Mutating a minibinder against D-alanine--poly(phosphoribitol) ligase subunit 2

The target is bacterial D-alanine--poly(phosphoribitol) ligase subunit 2: METLLKILAELRPDVDFEENKELVDSGELDSFDIVSLVGELCEAYEIQIGAEDIIPENFNSVEAIMALVKRLQED

The starting binder: MATLEEKAEKFLALLREALEELKRDGGDRETARDAFEEALAQAGIDEEDFWEILREYGDEIFELFAEIRRAVR

The predicted pose of the binder on its target:
Amino acid sequence: METLLKILAELRPDVDFEENKELVDSGELDSFDIVSLVGELCEAYEIQIGAEDIIPENFNSVEAIMALVKRLQED
Amino acid sequence: MATLEEKAEKFLALLREALEELKRDGGDRETARDAFEEALAQAGIDEEDFWEILREYGDEIFELFAEIRRAVR
Repeated sequence: METLLKILAELRPDVDFEENKELVDSGELDSFDIVSLVGELCEAYEIQIGAEDIIPENFNSVEAIMALVKRLQED
Repeated sequence: MATLEEKAEKFLALLREALEELKRDGGDRETARDAFEEALAQAGIDEEDFWEILREYGDEIFELFAEIRRAVR
């Protein structure tokens, strides 16, 4: 969790990630943010995020992002 | 209207140009963001296209983006 929050704060220090549950759907995170986030998650957690997981639903909240990471770490 | 493949190829080409410029001239994260958004606009990629392109062409995009992240200061 700490690593994820650090990544998000460095990516967008202006965004309240814990309050927003529609980060992607609201447009709060843009396309550049999404690509940056996926790349940083893969590096920090040593995971691979595949095509089936690249959907807005997995990135709309901190909880969704962390759940994705935890699931992929158990693979 | 351009196909998803044509949009993706144009986007990647524009990103490669931006990477070479960043390597040569330097830049920060906002420089990279501006180049990324300009590439999307020039390739005609809307939000739906972007997610599909990312799913279909993600390996190339992420590899190139990792290079871009390393090039910014």

Every structure and every effect reported here was computed, not measured.

Round one mutated the binder's alanine 32 to serine and arginine 33 to leucine in helix 2, and phenylalanine 50 to arginine and phenylalanine 65 to tyrosine in helix 3. These residues had covered the target's Phe32 and Val35, with Arg33 forming salt bridges to its Asp30 and Asp33. Against the starting design, our incumbent, the predicted outcome was a loss. Tyr65 gained a hydrogen bond to the target's Ser36, but the salt bridges vanished and Arg50 left Val35, probably a poor trade.

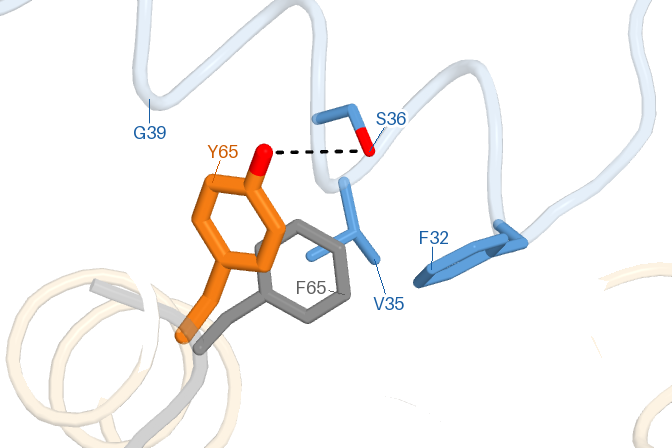
Phenylalanine 65 to tyrosine near the target's Phe32, Val35, Ser36 and Gly39, with the old side chain gray, the new one orange and target residues blue. In every panel, a dashed line is a polar contact in that particular model; a bond that most other predictions lack is treated as absent in the text.

Round two changed alanine 2 to methionine, at a loop position with no stable target contact. This neither helped nor hurt predicted binding. Methionine found no partner either, and the incumbent stayed.

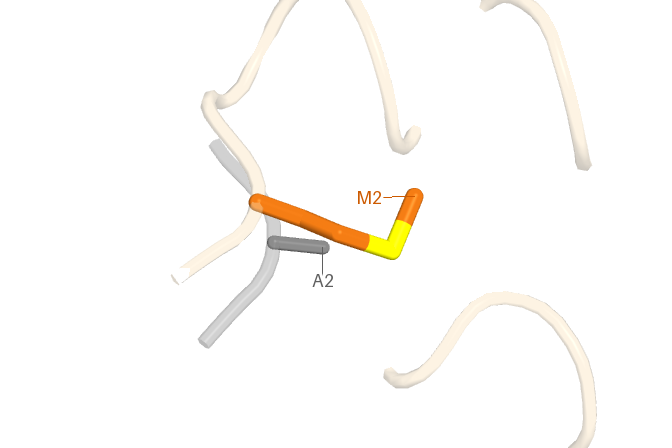
Alanine 2 to methionine, with no target residue close enough to draw.

Round three combined arginine 33 to lysine with two helix 3 mutations, tryptophan 51 to leucine and phenylalanine 62 to tryptophan. Trp51 had spread across the target's Val24, Ile34, Ile54, Ile55, Pro56 and Phe59, while Phe62 met Val35, Val38 and Ile54. Next to the incumbent, modelled binding was weaker. Trp62 kept the old partners and Lys33 still paired with Asp30, but Leu51 reached only Ile54. Leucine was likely too small for that broad hydrophobic patch.

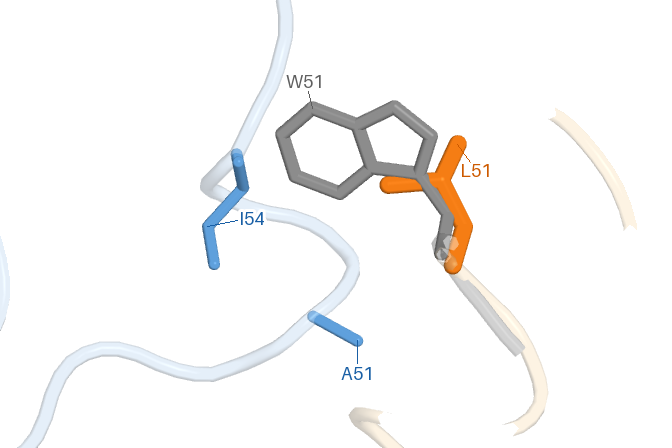
Tryptophan 51 to leucine by the target's Ala51 and Ile54, with the old binder laid onto the new pose.

Round four took phenylalanine 36 to arginine and leucine 40 to glutamine in helix 2, and isoleucine 61 to leucine and arginine 69 to phenylalanine in helix 3. Phe36 had rested on the target's Ser31, Phe32 and Val35, and Arg69 had paired with its Glu43; the other two only grazed the surface. The variant was expected to fall short of the incumbent. The binder shifted, Arg36 lost Ser31 and Val35, and the Glu43 salt bridge disappeared. New polar contacts apparently did not compensate.

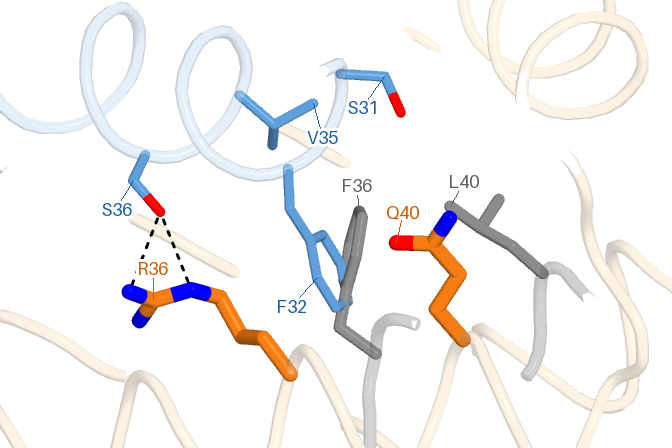
Phenylalanine 36 to arginine and leucine 40 to glutamine near the target's Ser31, Phe32, Val35 and Ser36.

Round five changed alanine 32 to valine, phenylalanine 36 to glutamine and isoleucine 61 to valine, all positions around the target's Phe32 and Val35. Predicted binding was weaker than the incumbent's. Neither valine held a steady contact, and Gln36 kept only Phe32, suggesting that this nonpolar surface was left poorly covered.

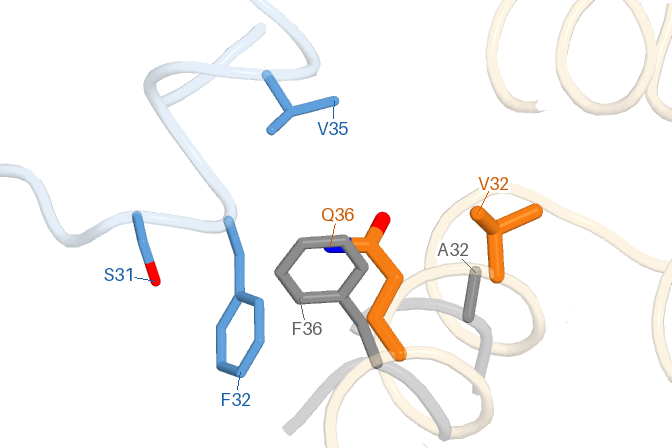
Phenylalanine 36 to glutamine and alanine 32 to valine near the target's Ser31, Phe32 and Val35.

Round six mutated glutamate 47 to methionine, phenylalanine 65 to serine and arginine 69 to threonine, all in helix 3. Glu47 had skimmed the target's Val24, Phe65 had lain against Phe32, Val35 and Ser36, and Arg69 had paired with Glu43. Affinity was predicted to stay about put, and the incumbent remained. The new residues made only glancing contacts, while the binder's Ile61 settled onto Val35. Neither the ring at 65 nor that salt bridge seemed essential.

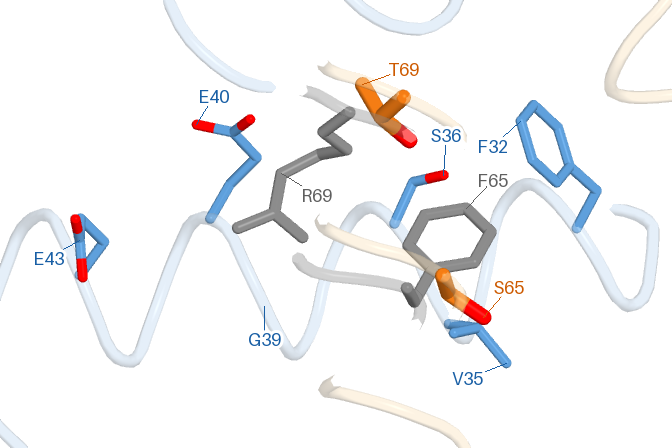
Arginine 69 to threonine and phenylalanine 65 to serine near the target's Phe32, Val35, Ser36 and Glu43.

Round seven changed only arginine 33 to histidine. Besides touching the target's Phe32 and pairing with Asp30 and Asp33, the arginine had sat near the like-charged Arg12. The computed outcome was a wash, leaving the incumbent in place. His33 kept Phe32 and hydrogen-bonded to Asp30, while the binder's Arg29 took over Asp33, which may explain the tolerance.

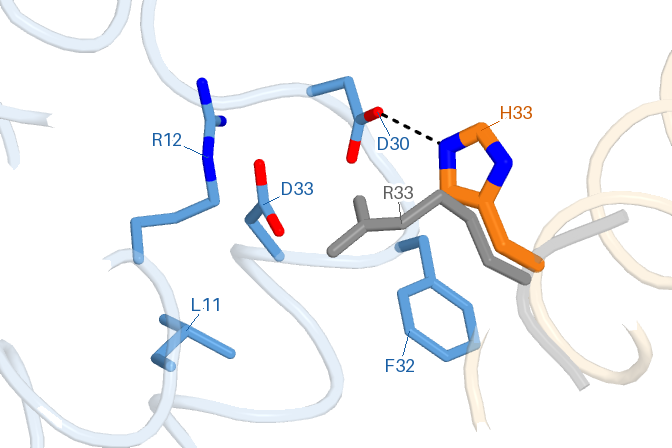
Arginine 33 to histidine among the target's Arg12, Asp30, Phe32 and Asp33.

Round eight changed lysine 10 to leucine in helix 1, clear of the target. It neither helped nor hurt modelled binding and was not kept. Leucine also stayed out of the interface.

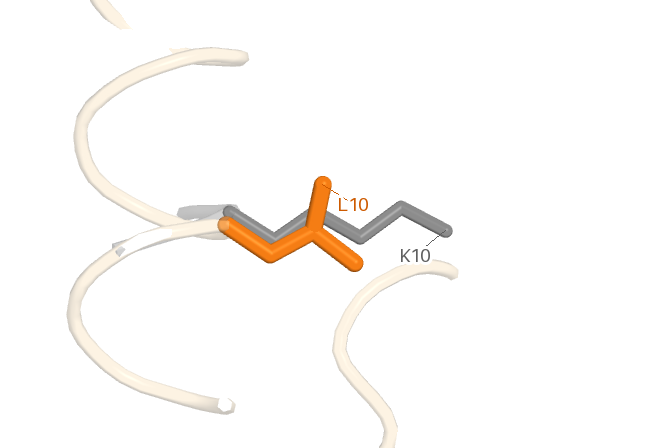
Lysine 10 to leucine, with no target residue within drawing range.

Round nine combined phenylalanine 36 to tyrosine, glutamate 47 to leucine and phenylalanine 62 to asparagine. Both rings had touched the target's Val35, and the glutamate had brushed Val24. Versus the incumbent, the prediction was weaker binding. Tyr36 hydrogen-bonded to the target's Ser31 but let go of Val35, Leu47 found no steady partner, and Asn62 hardly reached Val35 or Val38. Lost hydrophobic contact was the likely cost.

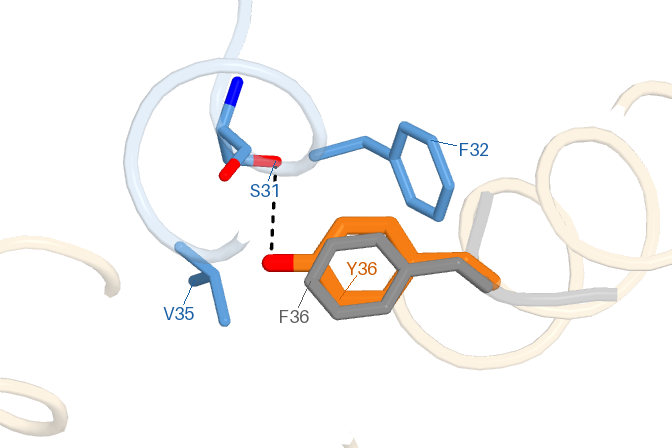
Phenylalanine 36 to tyrosine beside the target's Ser31, Phe32 and Val35.

Round ten repeated phenylalanine 36 to tyrosine, now with arginine 55 to glutamate and arginine 69 to glutamate. Arg55, in helix 3, had leaned on the target's Ala51 and Ile54 and hydrogen-bonded to the Ile54 backbone; Arg69 had paired with Glu43. This variant was expected to trail the incumbent. Tyr36 again traded Val35 for a hydrogen bond, Glu55 lost Ile54, and Glu69 sat near the target's Glu40. Adding negative charge against an acidic surface probably contributed.

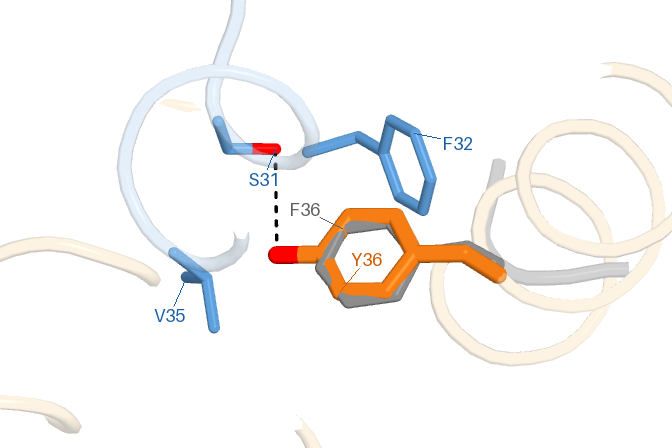
Phenylalanine 36 to tyrosine, with the target's Ser31, Phe32 and Val35.

Round eleven reworked helix 3: glutamate 56 to glutamine, phenylalanine 62 to leucine, phenylalanine 65 to methionine and arginine 69 to lysine. Glu56 had no stable contact, the rings had flanked the target's Val35, and Arg69 had reached Glu43. Predicted binding was stronger, and this became the incumbent. Leu62 met Val38, Met65 kept Phe32 and Val35, and Lys69 paired with Glu40. The binder's Phe50 also gained Ile34, and its Ile61 gained Val35. Slimmer side chains may have let the helix seat better, though no mutation was isolated.

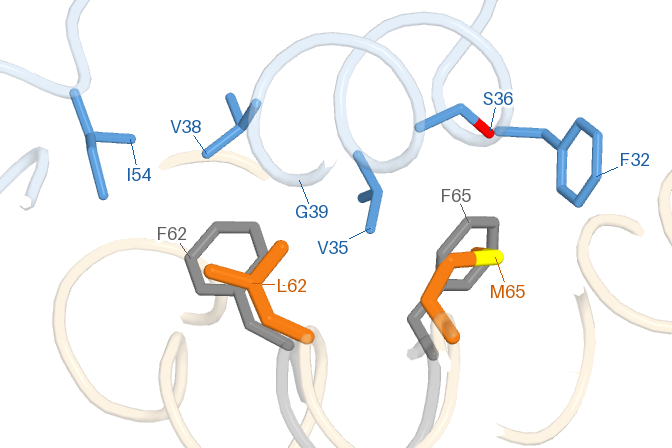
Phenylalanine 65 to methionine and phenylalanine 62 to leucine near the target's Phe32, Val35, Val38 and Ile54.

Round twelve took arginine 29 to threonine and phenylalanine 36 to alanine in helix 2, plus isoleucine 61 to valine and leucine 62 to valine. The first pair had touched the target's Phe32, and the second Val35 and Val38, respectively. Affinity was predicted to decrease from the new incumbent's. Ala36 lost Ser31 and Val35, Val62 only skimmed Val38, and the binder's Leu54 came off Val35. Together, the smaller residues probably underfilled the interface.

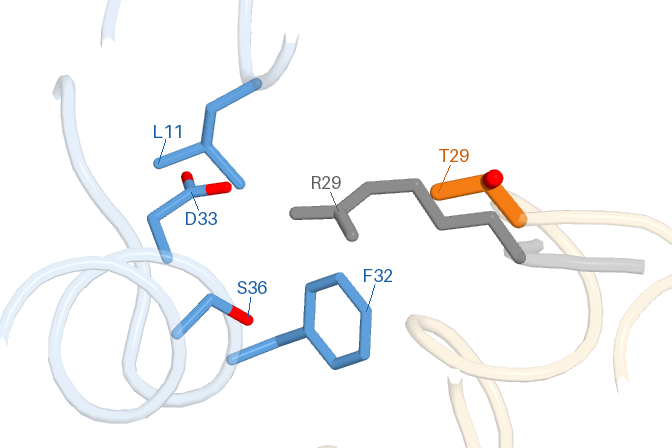
Arginine 29 to threonine near the target's Leu11, Phe32, Asp33 and Ser36.

Round thirteen changed just leucine 54 to arginine, in helix 3, where leucine had spanned the target's Val35 and Ile54. The predicted outcome was a large loss. Arg54 touched Ile34 and Ile54 but not Val35, and the binder's Phe50, Trp51 and Arg55 all shed contacts. A long, charged side chain in this hydrophobic spot likely unsettled its neighbors.

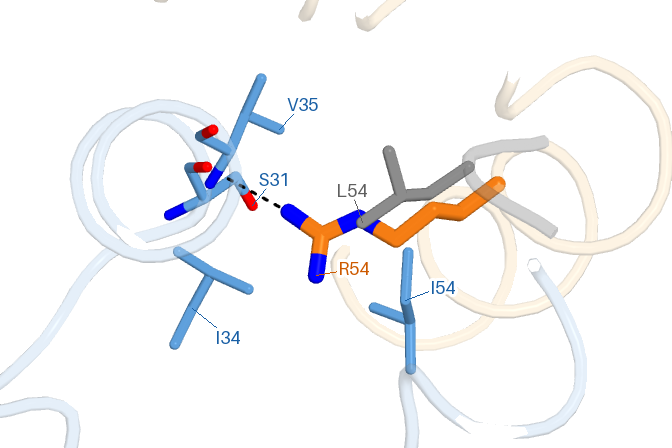
Leucine 54 to arginine among the target's Ser31, Ile34, Val35 and Ile54.

Round fourteen combined phenylalanine 36 to tryptophan, phenylalanine 50 to tyrosine and arginine 55 to proline. The rings had shared the target's Ser31 and Val35, and the arginine had touched Ala51 and Ile54. This badly hurt modelled binding. Trp36 kept its partners and added a hydrogen bond, but Tyr50 lost Ile34 and Val35, and Pro55 made no stable contact. Proline, lacking a backbone hydrogen-bond donor, may also have distorted helix 3.

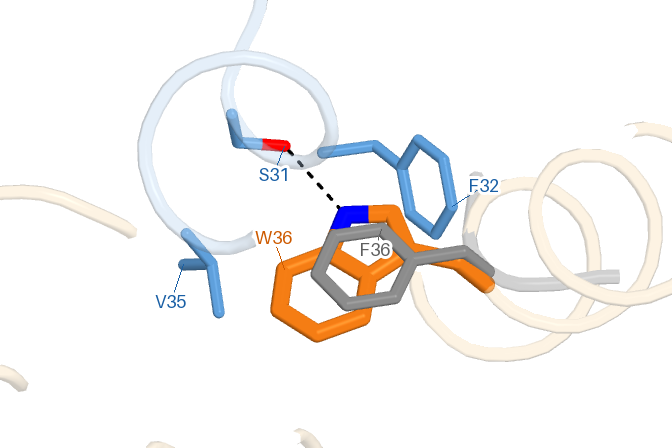
Phenylalanine 36 to tryptophan beside the target's Ser31, Phe32 and Val35.

Round fifteen mutated leucine 14 to lysine in helix 1, glutamate 37 to methionine in helix 2 and the terminal arginine 73 to glutamine. Only Glu37 had been at the interface, near the target's like-charged Asp30. Against the incumbent, predicted binding was far stronger, and all three mutations were carried forward. Met37 lay against Asp30 and Ser31, while the others remained out of contact. Replacing repulsion with packing is the likeliest explanation, although it was not tested alone.

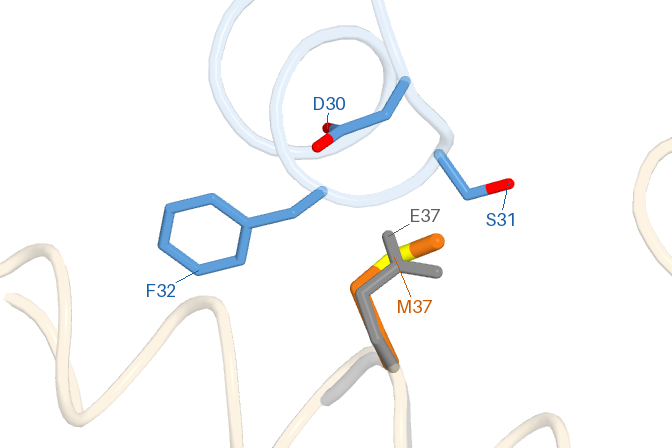
Glutamate 37 to methionine near the target's Asp30, Ser31 and Phe32.

Round sixteen changed methionine 1 to serine, at the binder's other tip, where nothing steadily touched the target. The variant was expected to surpass the incumbent, and replaced it. Serine made no stable contact either, so the contacts do not explain the gain.

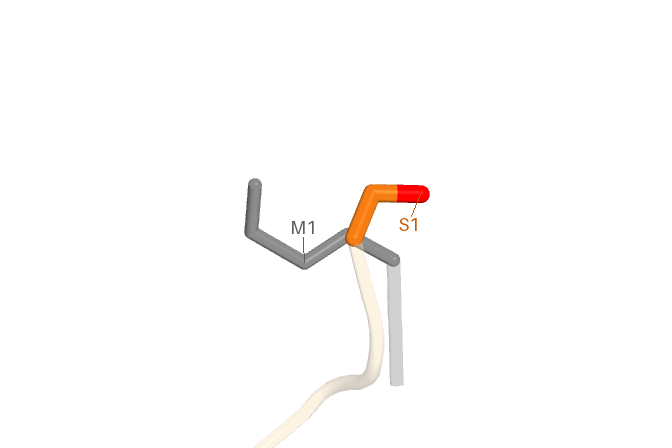
Methionine 1 to serine, with no target residue near enough to show.

Round seventeen combined methionine 37 to asparagine, phenylalanine 50 to valine and tryptophan 51 to lysine. Met37 had covered the target's Asp30 and Ser31, Phe50 its Ser31, Ile34 and Val35, and Trp51 the patch around Ile54. Computed binding was far weaker than the incumbent's. Asn37 and Lys51 merely grazed the target and Val50 lost contact, so stripping away large hydrophobic side chains was the probable cause.

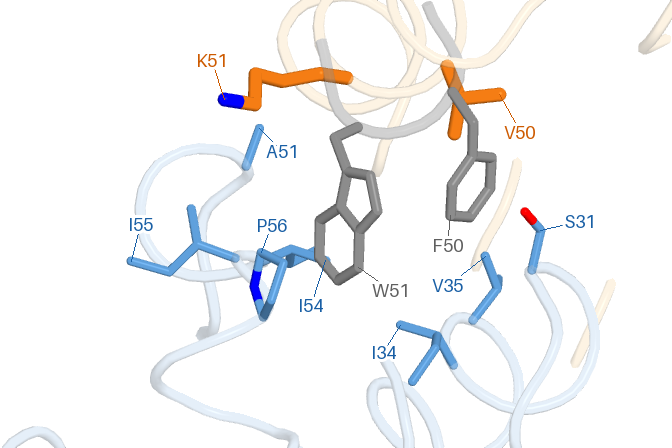
Tryptophan 51 to lysine and phenylalanine 50 to valine near the target's Ile34, Val35, Ala51, Ile54 and Ile55.

Round eighteen changed leucine 54 to methionine, again at the position between the target's Val35 and Ile54. Affinity was predicted to decrease. Met54 held Val35 but lost Ile54. Since arginine had also failed to span both, leucine's branched shape seems to matter along with its hydrophobicity.

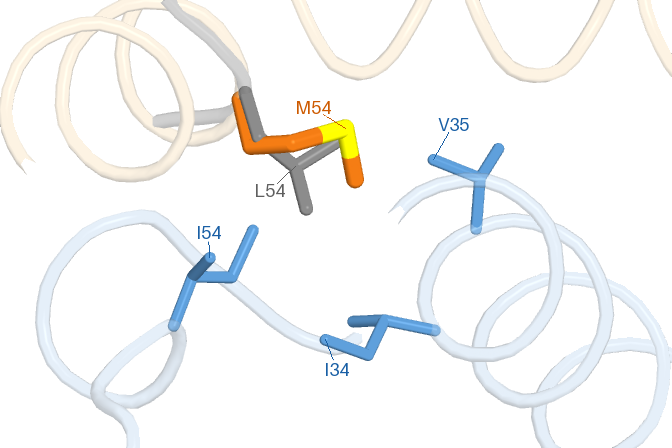
Leucine 54 to methionine beside the target's Ile34, Val35 and Ile54.

The best design came from round sixteen and carried the mutations of rounds eleven and fifteen as well. Its interface was confidently modelled, and it was predicted to bind far better than the start: SATLEEKAEKFLAKLREALEELKRDGGDRETARDAFMEALAQAGIDEEDFWEILRQYGDEILELMAEIKRAVQ

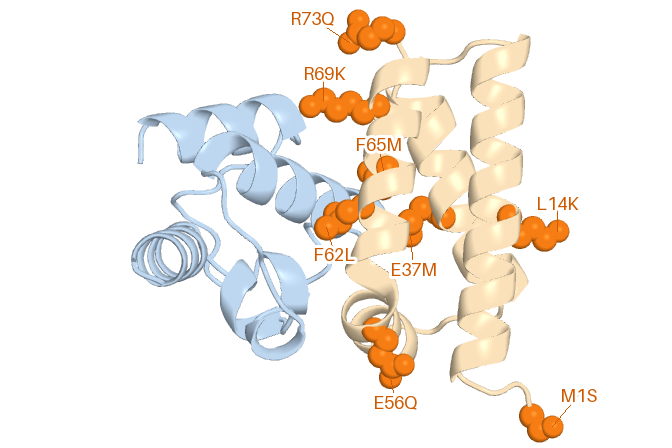
The final complex, with the target pale blue, the binder pale orange and side chains that differ from the start as orange spheres.

The predictions favor a binder that covers this target's hydrophobic surface with well-fitted nonpolar side chains. Binder Phe36 and Phe50 gather around the target's Val35, Trp51 fills the patch from Val24 to Phe59, and Leu54 bridges Val35 and Ile54, with Arg55 bonding to the Ile54 backbone. The evidence is cleanest for Leu54, since the others were only changed in combination. Farther along helix 3, isoleucine at 61, leucine at 62 and methionine at 65 suit the target's Phe32, Val35 and Val38.

At the acidic rim, the predictions favor methionine at binder position 37, beside the target's Asp30, accept arginine or histidine at 33, and accommodate lysine at 69, facing Glu40. They argue against placing acids near the target's acids, putting charged or small residues in the hydrophobic center, introducing proline into helix 3, and giving up contact with Val35 for a hydrogen bond.